A lone tryptophan, set in a loop beside a group of strands, marks the binding site on the target, a DUF3558 domain-containing protein from Nocardia. The binder is a helical minibinder of 78 residues. None of these designs has been made or tested, and every structure and outcome is a computed prediction.

Target sequence: MHRKSIRPSLESTYVSMAIISAALLAAVSCTNAETVVEQPRFDHVPSSCAVALNPARSDIDQFAGGLREDRDRVSTDPDPDLYEESIGVRCAAIFTGSGAWAPLDDASLRPTSRHLFVSFAVILAADTIADPVEYTRNLFDRRRPHGAVQRKGIGDSAYALTTSSRYPGGVTGTVAGSVEIRFRTSNLIVKVDAGGITIHDNHEPAQLLADLARDAEAIATTLATNVDTVMT

Starting binder sequence: DFEELAYASEGLVIIYAAIRKGDYKPSSEESEQYKFLKKVLGEDDVKELVKELKENKKDKEKAKKIYEEFKKKLFEKN

A model of the two together, with the target as the first chain:
């Protein structure tokens, strides 16, 4: 390739080496094993958020806990945690209660505010990306948030991060928190962000976080298990 | 913005609870949730929300109605 200015004797030497390499076509046949790069499974984002999230509808209903969904939202703006030469879609739902008094009135449900954000990023082959699956794996690992914990059984690889604050606004018994789960399957990264706020005089932050983690993991697991339907 | 609307919705819950429990203080306005509520709903509407809730903090049904009215405003703007 860079032999345009090469003298004939050097090109003859390279041709002789090329003949030796051609005589090693059995080794080039073994090089076919080296060309068995994992094929990317996905070449598009989910066709709609309704289709993508439908397999996890039961898990989402559990997370919502009887709160009403006030607004569905869709965005093609890249998720900054996942963006890097990808196509993507972001799905969002915010659940609120019609009776914010339920926790203060001794209700077992805490009809406060919940949100669910689900982001999809698909890495495609490009001039700078010859191996989308390897690129996706490296991106996924590089972008792992500090303090995130490995999760097994969700896609090819997964990790989760939990955050919380006690008494936002100085309100006794109030806890805000979120659980963010990211998983990768082939050239797809999915981020599930499940969070909200709870007001309850006798609840600890650990209970809110445990509930959020359980529900976020169920949603992420269901999406990963049904990824072919999700990515339709 | 999804995150702004979600935090604003939490801000609505915080103000409601703080006023009904008697915990509303100047420091209540320093939470990120309150700041996003003010950004998304608007400062004048937040002032009216606080005023109406304070005037009705002992009337459970009226306070619920006020909360629902301002929740509707919040999501209608977004």
């Amino acid at each position: 390739m860079h032999r345009k200015s090469i003298r004939p004797s050097l090109e003859s030497t390279y041709v002789s080496m090329a003949i030796i390499s051609a005589a090693l076509l059995a080794a080039v046949s073994c090089t076919n094993a080296e060309t068995v790069v994992e094929q990317p499974r996905f070449d598009h984002v989910p066709s709609s958020c309704a289709v993508a999230l439908n397999p996890a509808r039961s898990d989402i209903d559990q997370f919502a806990g009887g709160l009403r969904e006030d607004r569905d939202r869709v965005s093609t703006d890249p998720d900054p945690d996942l963006y890097e030469e990808s196509i993507g879609v972001r799905c969002a739902a915010i659940f609120t209660g019609s009776g914010a008094w339920a926790p203060l009135d001794d209700a077992s449900l805490r009809p406060t505010s919940r949100h669910l954000f689900v982001s999809f990023a698909v890495i495609l082959a490009a001039d700078t990306i010859a191996d989308p699956v390897e690129y996706t794996r490296n991106l996924f690992d590089r972008r792992r948030p500090h303090g995130a914990v490995q999760r097994k059984g969700i896609g090819d690889s997964a990790y989760a991060l939990t955050t919380s604050s006690r008494y936002p606004g100085g309100v006794t018994g109030t806890v805000a928190g979120s659980v963010e789960i990211r998983f990768r399957t082939s050239n797809l990264i999915v981020k599930v962000d499940a969070g909200g706020i709870t007001i309850h005089d006798n609840h600890e932050p650990a209970q809110l976080l445990a509930d959020l983690a359980r529900d976020a993991e169920a949603i992420a697991t269901t999406l990963a298990t049904n990824v072919d339907t999700v990515m339709t | 913005d999804f995150e702004e609307l979600a935090y604003a919705s939490e801000g609505l819950v915080i103000i409601y609870a703080a006023i009904r429990k008697g915990d509303y203080k100047p420091s209540s306005e320093e939470s990120e949730q309150y700041k996003f509520l003010k950004k998304v709903l608007g400062e004048d509407d937040v002032k009216e929300l606080v005023k109406e809730l304070k005037e009705n903090k002992k009337d459970k049904e009226k306070a619920k109605k006020i909360y629902e009215e301002f929740k509707k405003k919040l999501f209608e703007k977004n």

Each trial makes one mutation in the baseline, the best binder so far.

Trial 1. Binder K71, in helix 5, hydrogen-bonds to target T96 and the backbone of G97. What does K71Y do?

Result: The design ranks lower, and K71 stays. The tyrosine lies against target D70, T96 and G97, trading both original hydrogen bonds for one to D70. A rigid ring may fit this spot less well than a flexible chain.

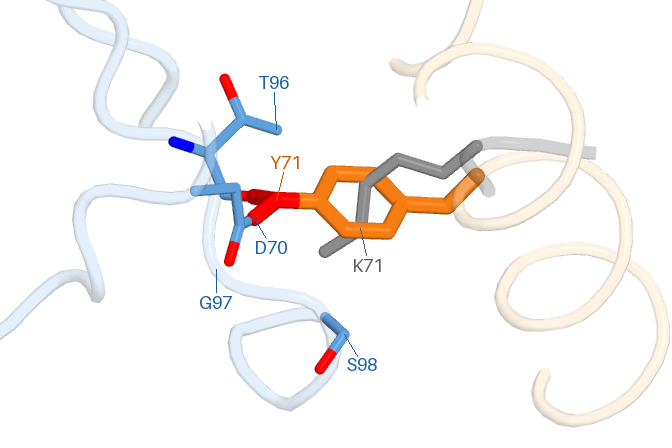
K71Y beside target D70, T96, G97 and S98, with the old side chain gray, the new one orange and target residues blue. Throughout, dashed lines are the polar contacts of just the one model drawn; the text counts only contacts that most of the models share.

Trial 2. Binder F2, in helix 1, rests against target R73, V74, S75, R90, A92 and F117. How does F2E fare?

Result: It is predicted to boost binding and joins the baseline. The glutamate touches target A92 and forms salt bridges with R71 and R73, while binder F75 gains contact with target R71. This arginine-rich patch probably suits an acid better than an aromatic ring.

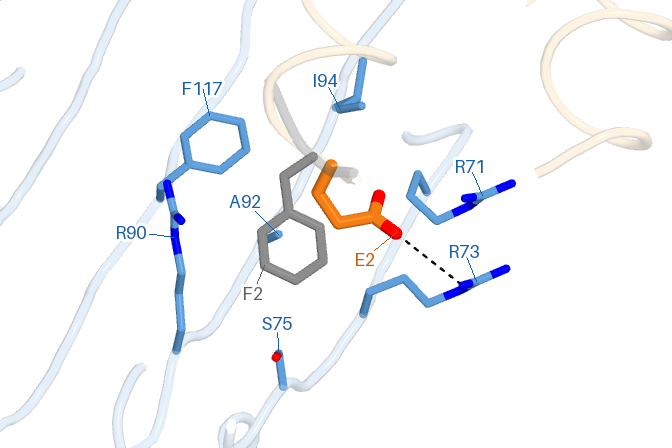
F2E with target R71, R73, R90, A92 and F117.

Trial 3. Binder K71 now has a salt bridge to target D70 as well as its bonds to T96 and G97. What follows from K71L?

Result: The mutation is predicted to be harmless but brings no gain, so K71 stays. Leucine touches only target T96, and binder K21 loses its hydrogen bond to the target's T172 backbone. The lysine's polar contacts appear dispensable.

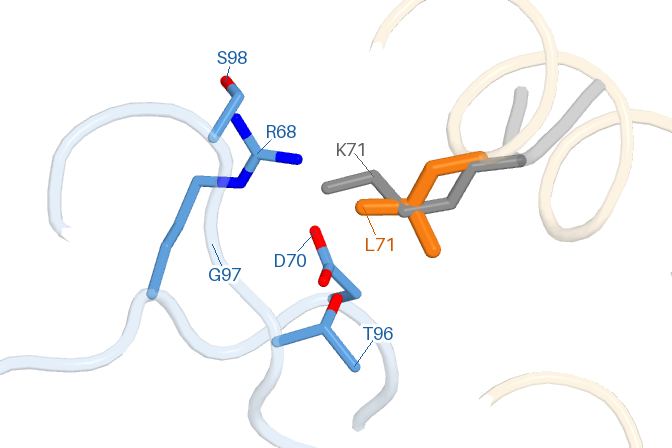
K71L with target R68, D70, T96 and G97.

Trial 4. Binder S28, in helix 2, hydrogen-bonds to the backbone of target G169. What is the effect of S28I?

Result: Predicted binding is weaker, and S28 is retained. Isoleucine meets target V171 but has no hydroxyl for the hydrogen bond, and binder I14 loses contact with target P168. A small polar side chain seems a better partner for this loop.

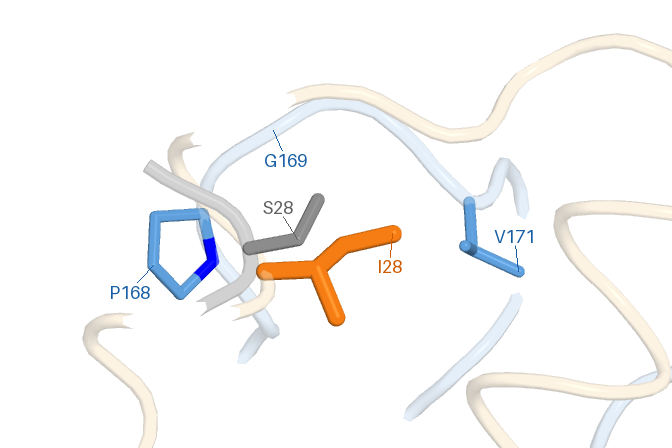
S28I with target P168, G169 and V171.

Trial 5. Binder D23, in a loop, only grazes target G170, V171 and T172. Does D23N change the ranking?

Result: The ranking is about the same, and the baseline stands. Asparagine just brushes target T172, so removing the charge probably costs little. Elsewhere, binder A17 meets target L104 and binder R20 forms a salt bridge with target D105, without a net benefit.

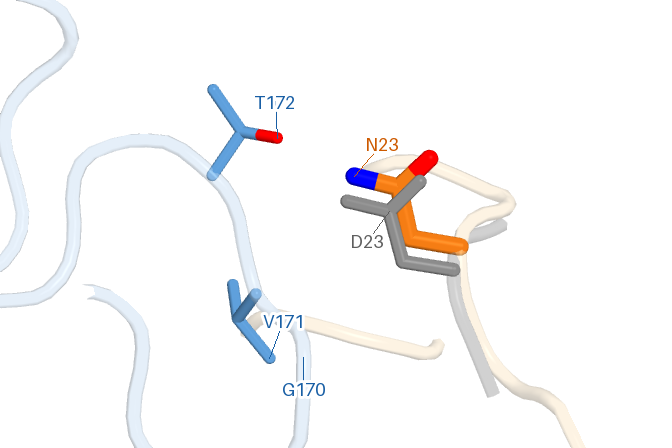
D23N with target G170, V171 and T172.

Trial 6. Binder K71 still engages target D70, T96 and G97. How does K71Y fare with F2E in place?

Result: It again ranks lower and is dropped. Tyrosine hydrogen-bonds to target D70 and T96, and binder K21 gains a salt bridge to target D201. However, binder F75 loses target T96 and binder I14 loses target I197, suggesting that the ring disturbs other packing. Leucine also gives up the G97 bond at no cost, so bulk is the likelier problem.

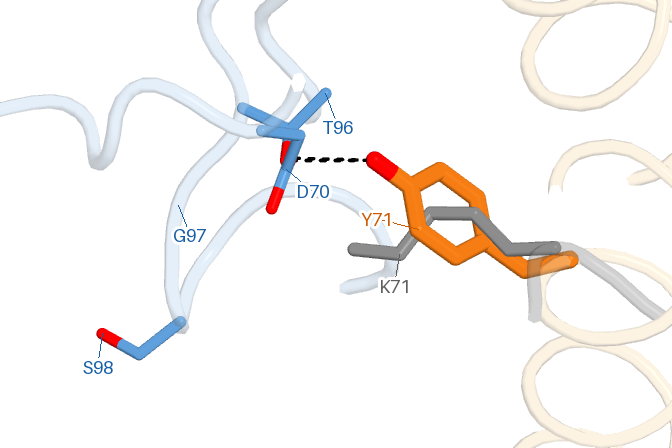
K71Y with target D70, T96, G97 and S98.

Trial 7. Binder D23 remains at the fringe of target G170, V171 and T172. What happens with D23E?

Result: Predicted binding is stronger, and E23 is carried forward. Glutamate settles against target T172 and hydrogen-bonds to both its side chain and its backbone. Aspartate and asparagine each fall short of these bonds, so the extra methylene probably supplies the needed reach.

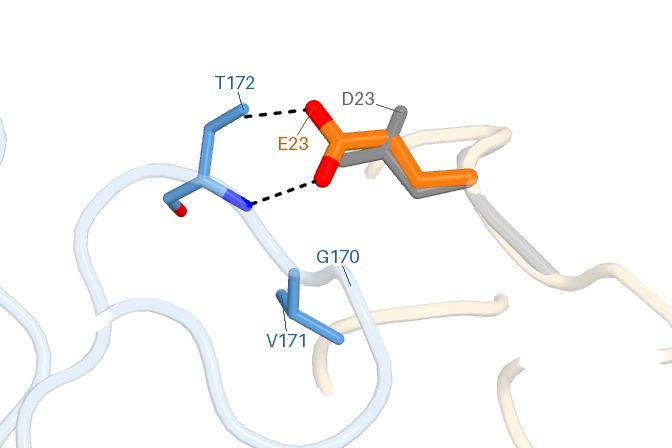
D23E with target G170, V171 and T172.

Trial 8. Binder L5, in helix 1, sits against target R71 and I94. What does L5W do?

Result: It is predicted to be harmful, so L5 stays. Tryptophan touches the same two residues, while binder E2 loses its packing against target R71 and binder R20 loses target L104. The larger ring finds no new partner and may displace its neighbors.

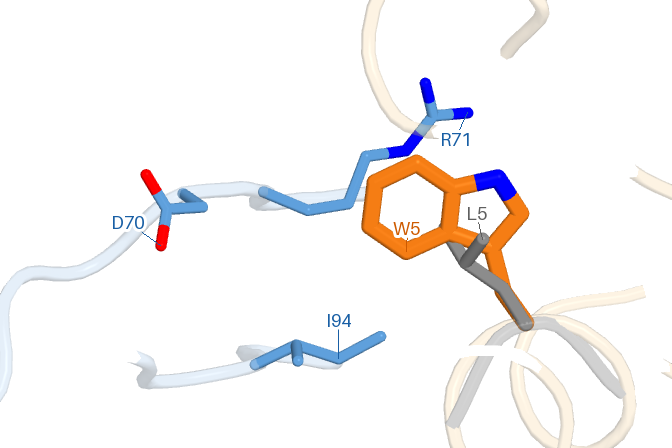
L5W with target D70, R71 and I94.

Trial 9. Binder E3, in helix 1, touches target F117 and lies near the like-charged D193. How does E3N compare?

Result: Predicted binding is essentially unchanged, and E3 remains. Asparagine keeps the contact with target F117, hydrogen-bonds to R90 and removes the repulsion from D193. That relief may be offset by losing an acid near the target's arginines.

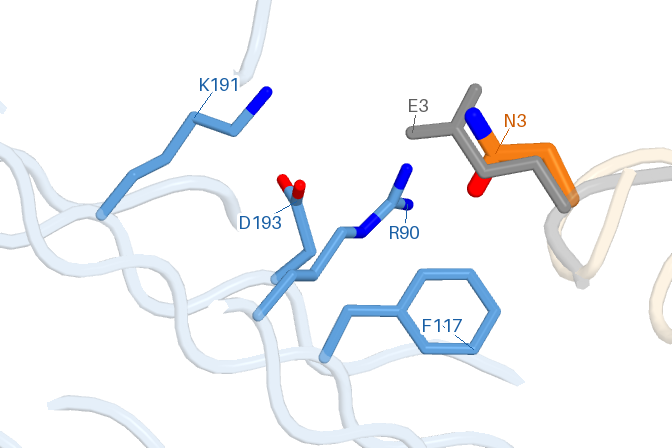
E3N with target R90, F117, K191 and D193.

Trial 10. Binder A6, in helix 1, nestles against target I94, H115 and F117. What comes of A6V?

Result: It is predicted to diminish binding and is set aside. Valine keeps all three contacts, but binder E2 loses its salt bridge to target R71, and binder S9 loses its hydrogen bond to target S113. The branched side chain may wedge the helix away from the strands.

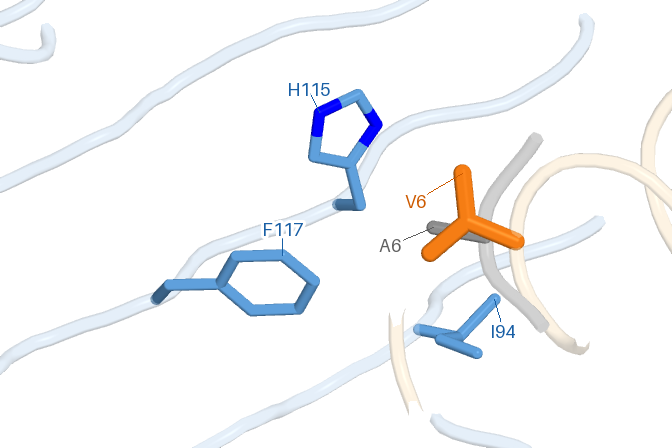
A6V with target I94, H115 and F117.

Trial 11. Binder A18, in helix 1, makes only glancing contact with target V171. What is the effect of A18L?

Result: The design ranks far lower, and A18 stays. Leucine reaches target Y167 and V171, and the surrounding contacts rearrange. Binder I14 exchanges target P168 for Y167 and T174, binder V13 loses target T112, and binder S9 loses its bond to target S113. The new packing seems to come at the expense of the helix's original seating.

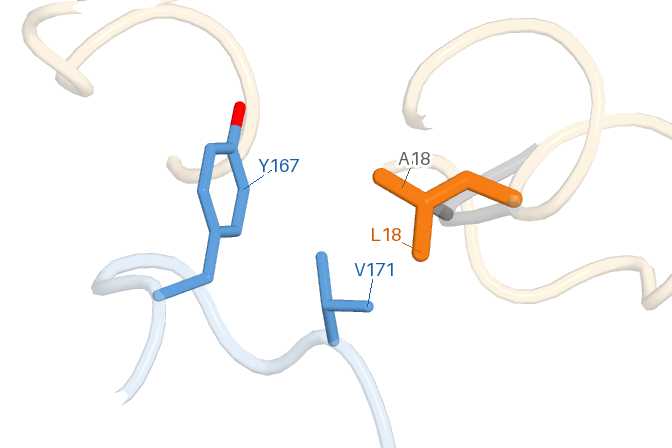
A18L with target Y167 and V171.

Trial 12. Binder Y67, in helix 5, leans on the target's tryptophan, W101. How does Y67F fare?

Result: Predicted binding is weaker, so Y67 is kept. Phenylalanine contacts target P111 instead, and binder K71 loses its bond to the target's G97 backbone. The hydroxyl may help position the ring, though it shows no hydrogen bond to the target.

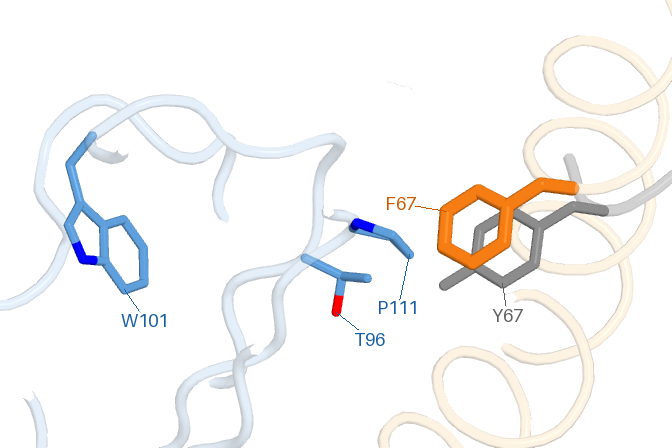
Y67F with target T96, W101 and P111.

Trial 13. Binder Q33, in helix 3, scarcely reaches target P168 and A176. What does Q33F do?

Result: It is predicted to be harmful and is not adopted. The ring packs against both residues, and binder E10 gains a hydrogen bond to target H115. These contacts do not explain the decline.

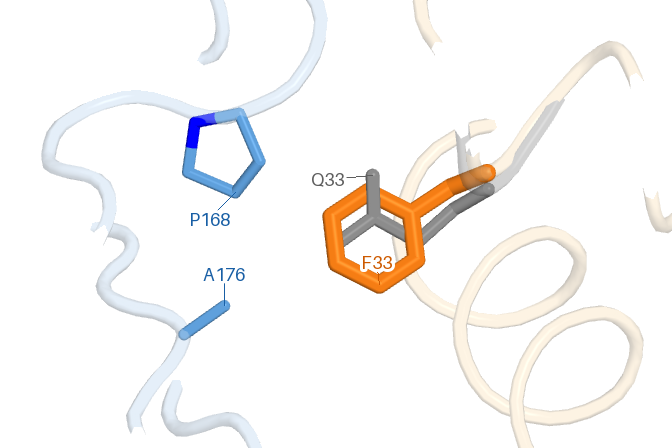
Q33F with target P168 and A176.

Trial 14. Binder K71 hydrogen-bonds to target T96 and G97, and in this baseline lies near the positively charged target R68. What happens with K71Q?

Result: The design ranks about level, leaving the baseline as it is. Glutamine keeps the packing and hydrogen bond at target T96, gains a bond to R68 and loses the one to G97. Lysine, leucine and glutamine all fare alike, which suggests that charge matters little here.

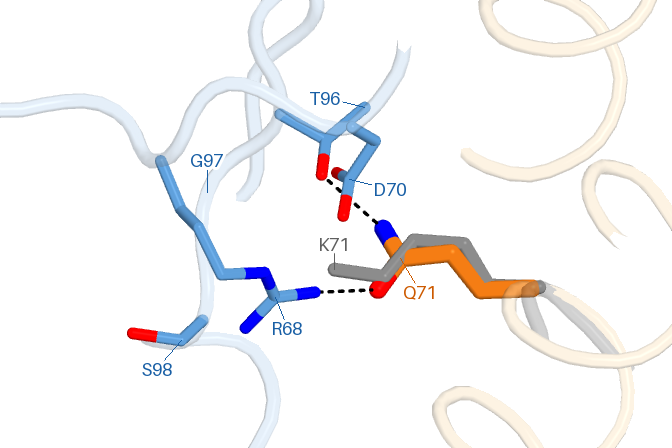
K71Q with target R68, D70, T96 and G97.

Trial 15. Binder F75, in helix 5, lies across target D70, R71, I94 and T96, and its backbone hydrogen-bonds to R71. How does F75Y compare?

Result: Predicted binding is much weaker, and F75 stays. Tyrosine retains only packing against target R71. Binder S9, V13 and R20 also lose their contacts with target S113, T112 and L104, respectively. The site probably has no room for the hydroxyl, and the mismatch appears to spread to helix 1.

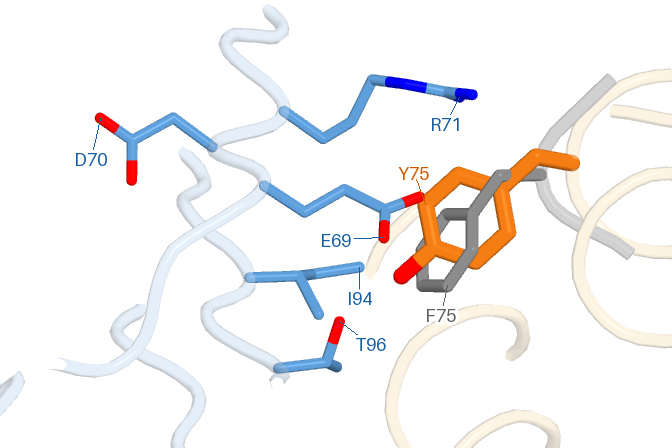
F75Y with target D70, R71, I94 and T96.

Trial 16. Binder E10, midway along helix 1, touches target I197. What follows from E10P?

Result: It is predicted to diminish binding sharply and is discarded. Proline still touches target I197, but binder S9 loses its bond to target S113 and binder K71 its packing against target T96. Proline lacks the backbone NH that a helix uses for hydrogen bonding, so distortion of helix 1 is the likely cause.

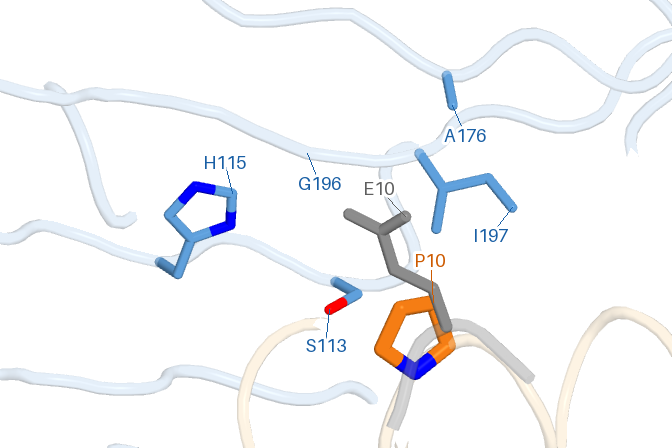
E10P with target S113, H115, G196 and I197.

Trial 17. Binder K60, in helix 5, contacts target D105 and forms a salt bridge with it. What is the effect of K60D?

Result: It is predicted to be helpful and enters the baseline. Aspartate gives up the salt bridge and only skims target W101. Binder Y16 gains packing and a hydrogen bond at the target's G99 backbone, binder Y67 meets target S98, and binder R20 leaves target L104. Releasing D105 may let this target loop settle more favorably against the binder.

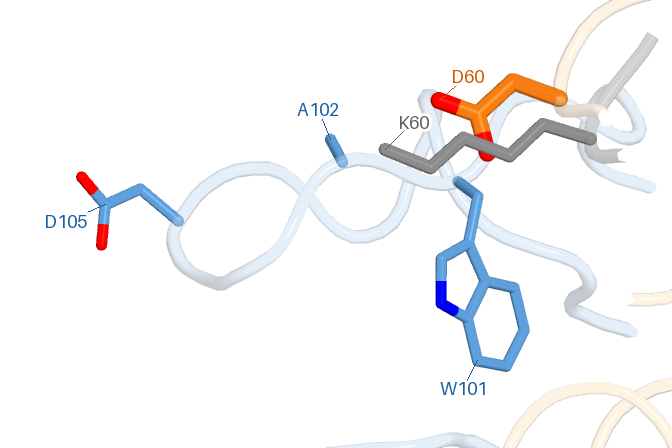
K60D with target W101, A102 and D105.

Trial 18. Binder E2 now rests against target R73, A92 and F117, without its earlier salt bridges. What does E2D do?

Result: It is predicted to be harmless, with no advantage, so E2 stays. Aspartate keeps the same three contacts, and binder E68 gains one with target S98. Either acid seems to suit this positive patch.

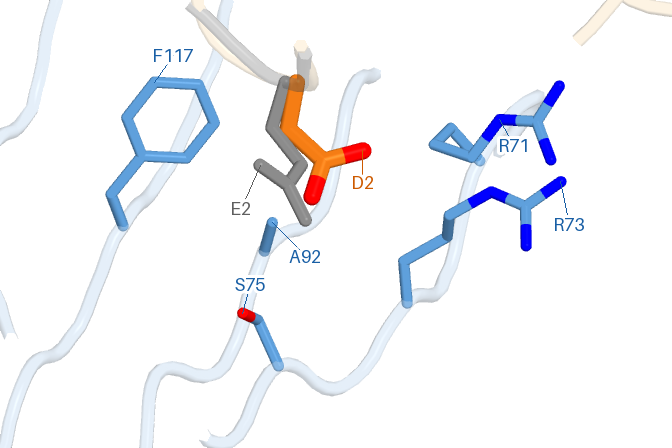
E2D with target R71, R73, A92 and F117.

The best design carries F2E, D23E and K60D. It ranks far higher than the starting binder, and its interface is predicted with confidence.

Final binder sequence: DEEELAYASEGLVIIYAAIRKGEYKPSSEESEQYKFLKKVLGEDDVKELVKELKENKKDDEKAKKIYEEFKKKLFEKN

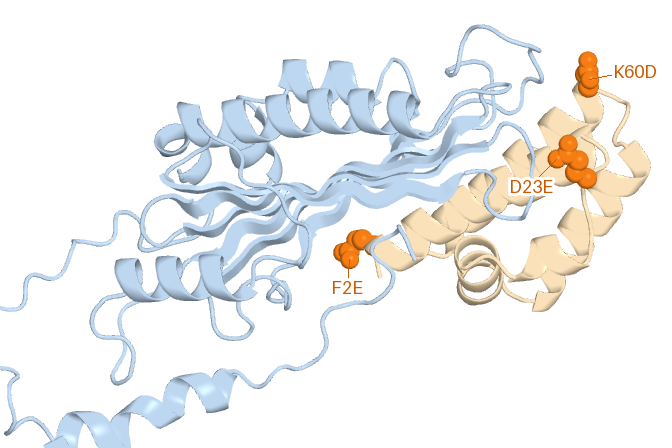
The final complex, with the target pale blue, the binder pale orange and the side chains that differ from the start as orange spheres.

The predictions favor a binder that lays an unbroken helix 1 closely along the target. Binder L5 and A6 cover target I94, binder S9 hydrogen-bonds to target S113, and binder V13, I14 and A17 supply nonpolar contacts around target I197 and I199. Binder Y16, A17, R20 and K21 gather around target W101. From helix 5, the favored residues are phenylalanine at 75, against target I94 and T96, and tyrosine at 67.

Around this core, the predictions favor an acid at binder position 2 near the target's arginines, a glutamate at 23 long enough to reach target T172, a serine at 28 for the target's G169 backbone, and aspartate over lysine at 60. Binder position 3 accepts glutamate or asparagine, and 71 accepts lysine, leucine or glutamine.

The predictions disfavor the bulkier side chains tried at binder positions 5, 6, 28, 33 and 71, even where they add contacts. The largest predicted penalties come from leucine at 18, a hydroxyl on the ring at 75 and a proline in the middle of helix 1.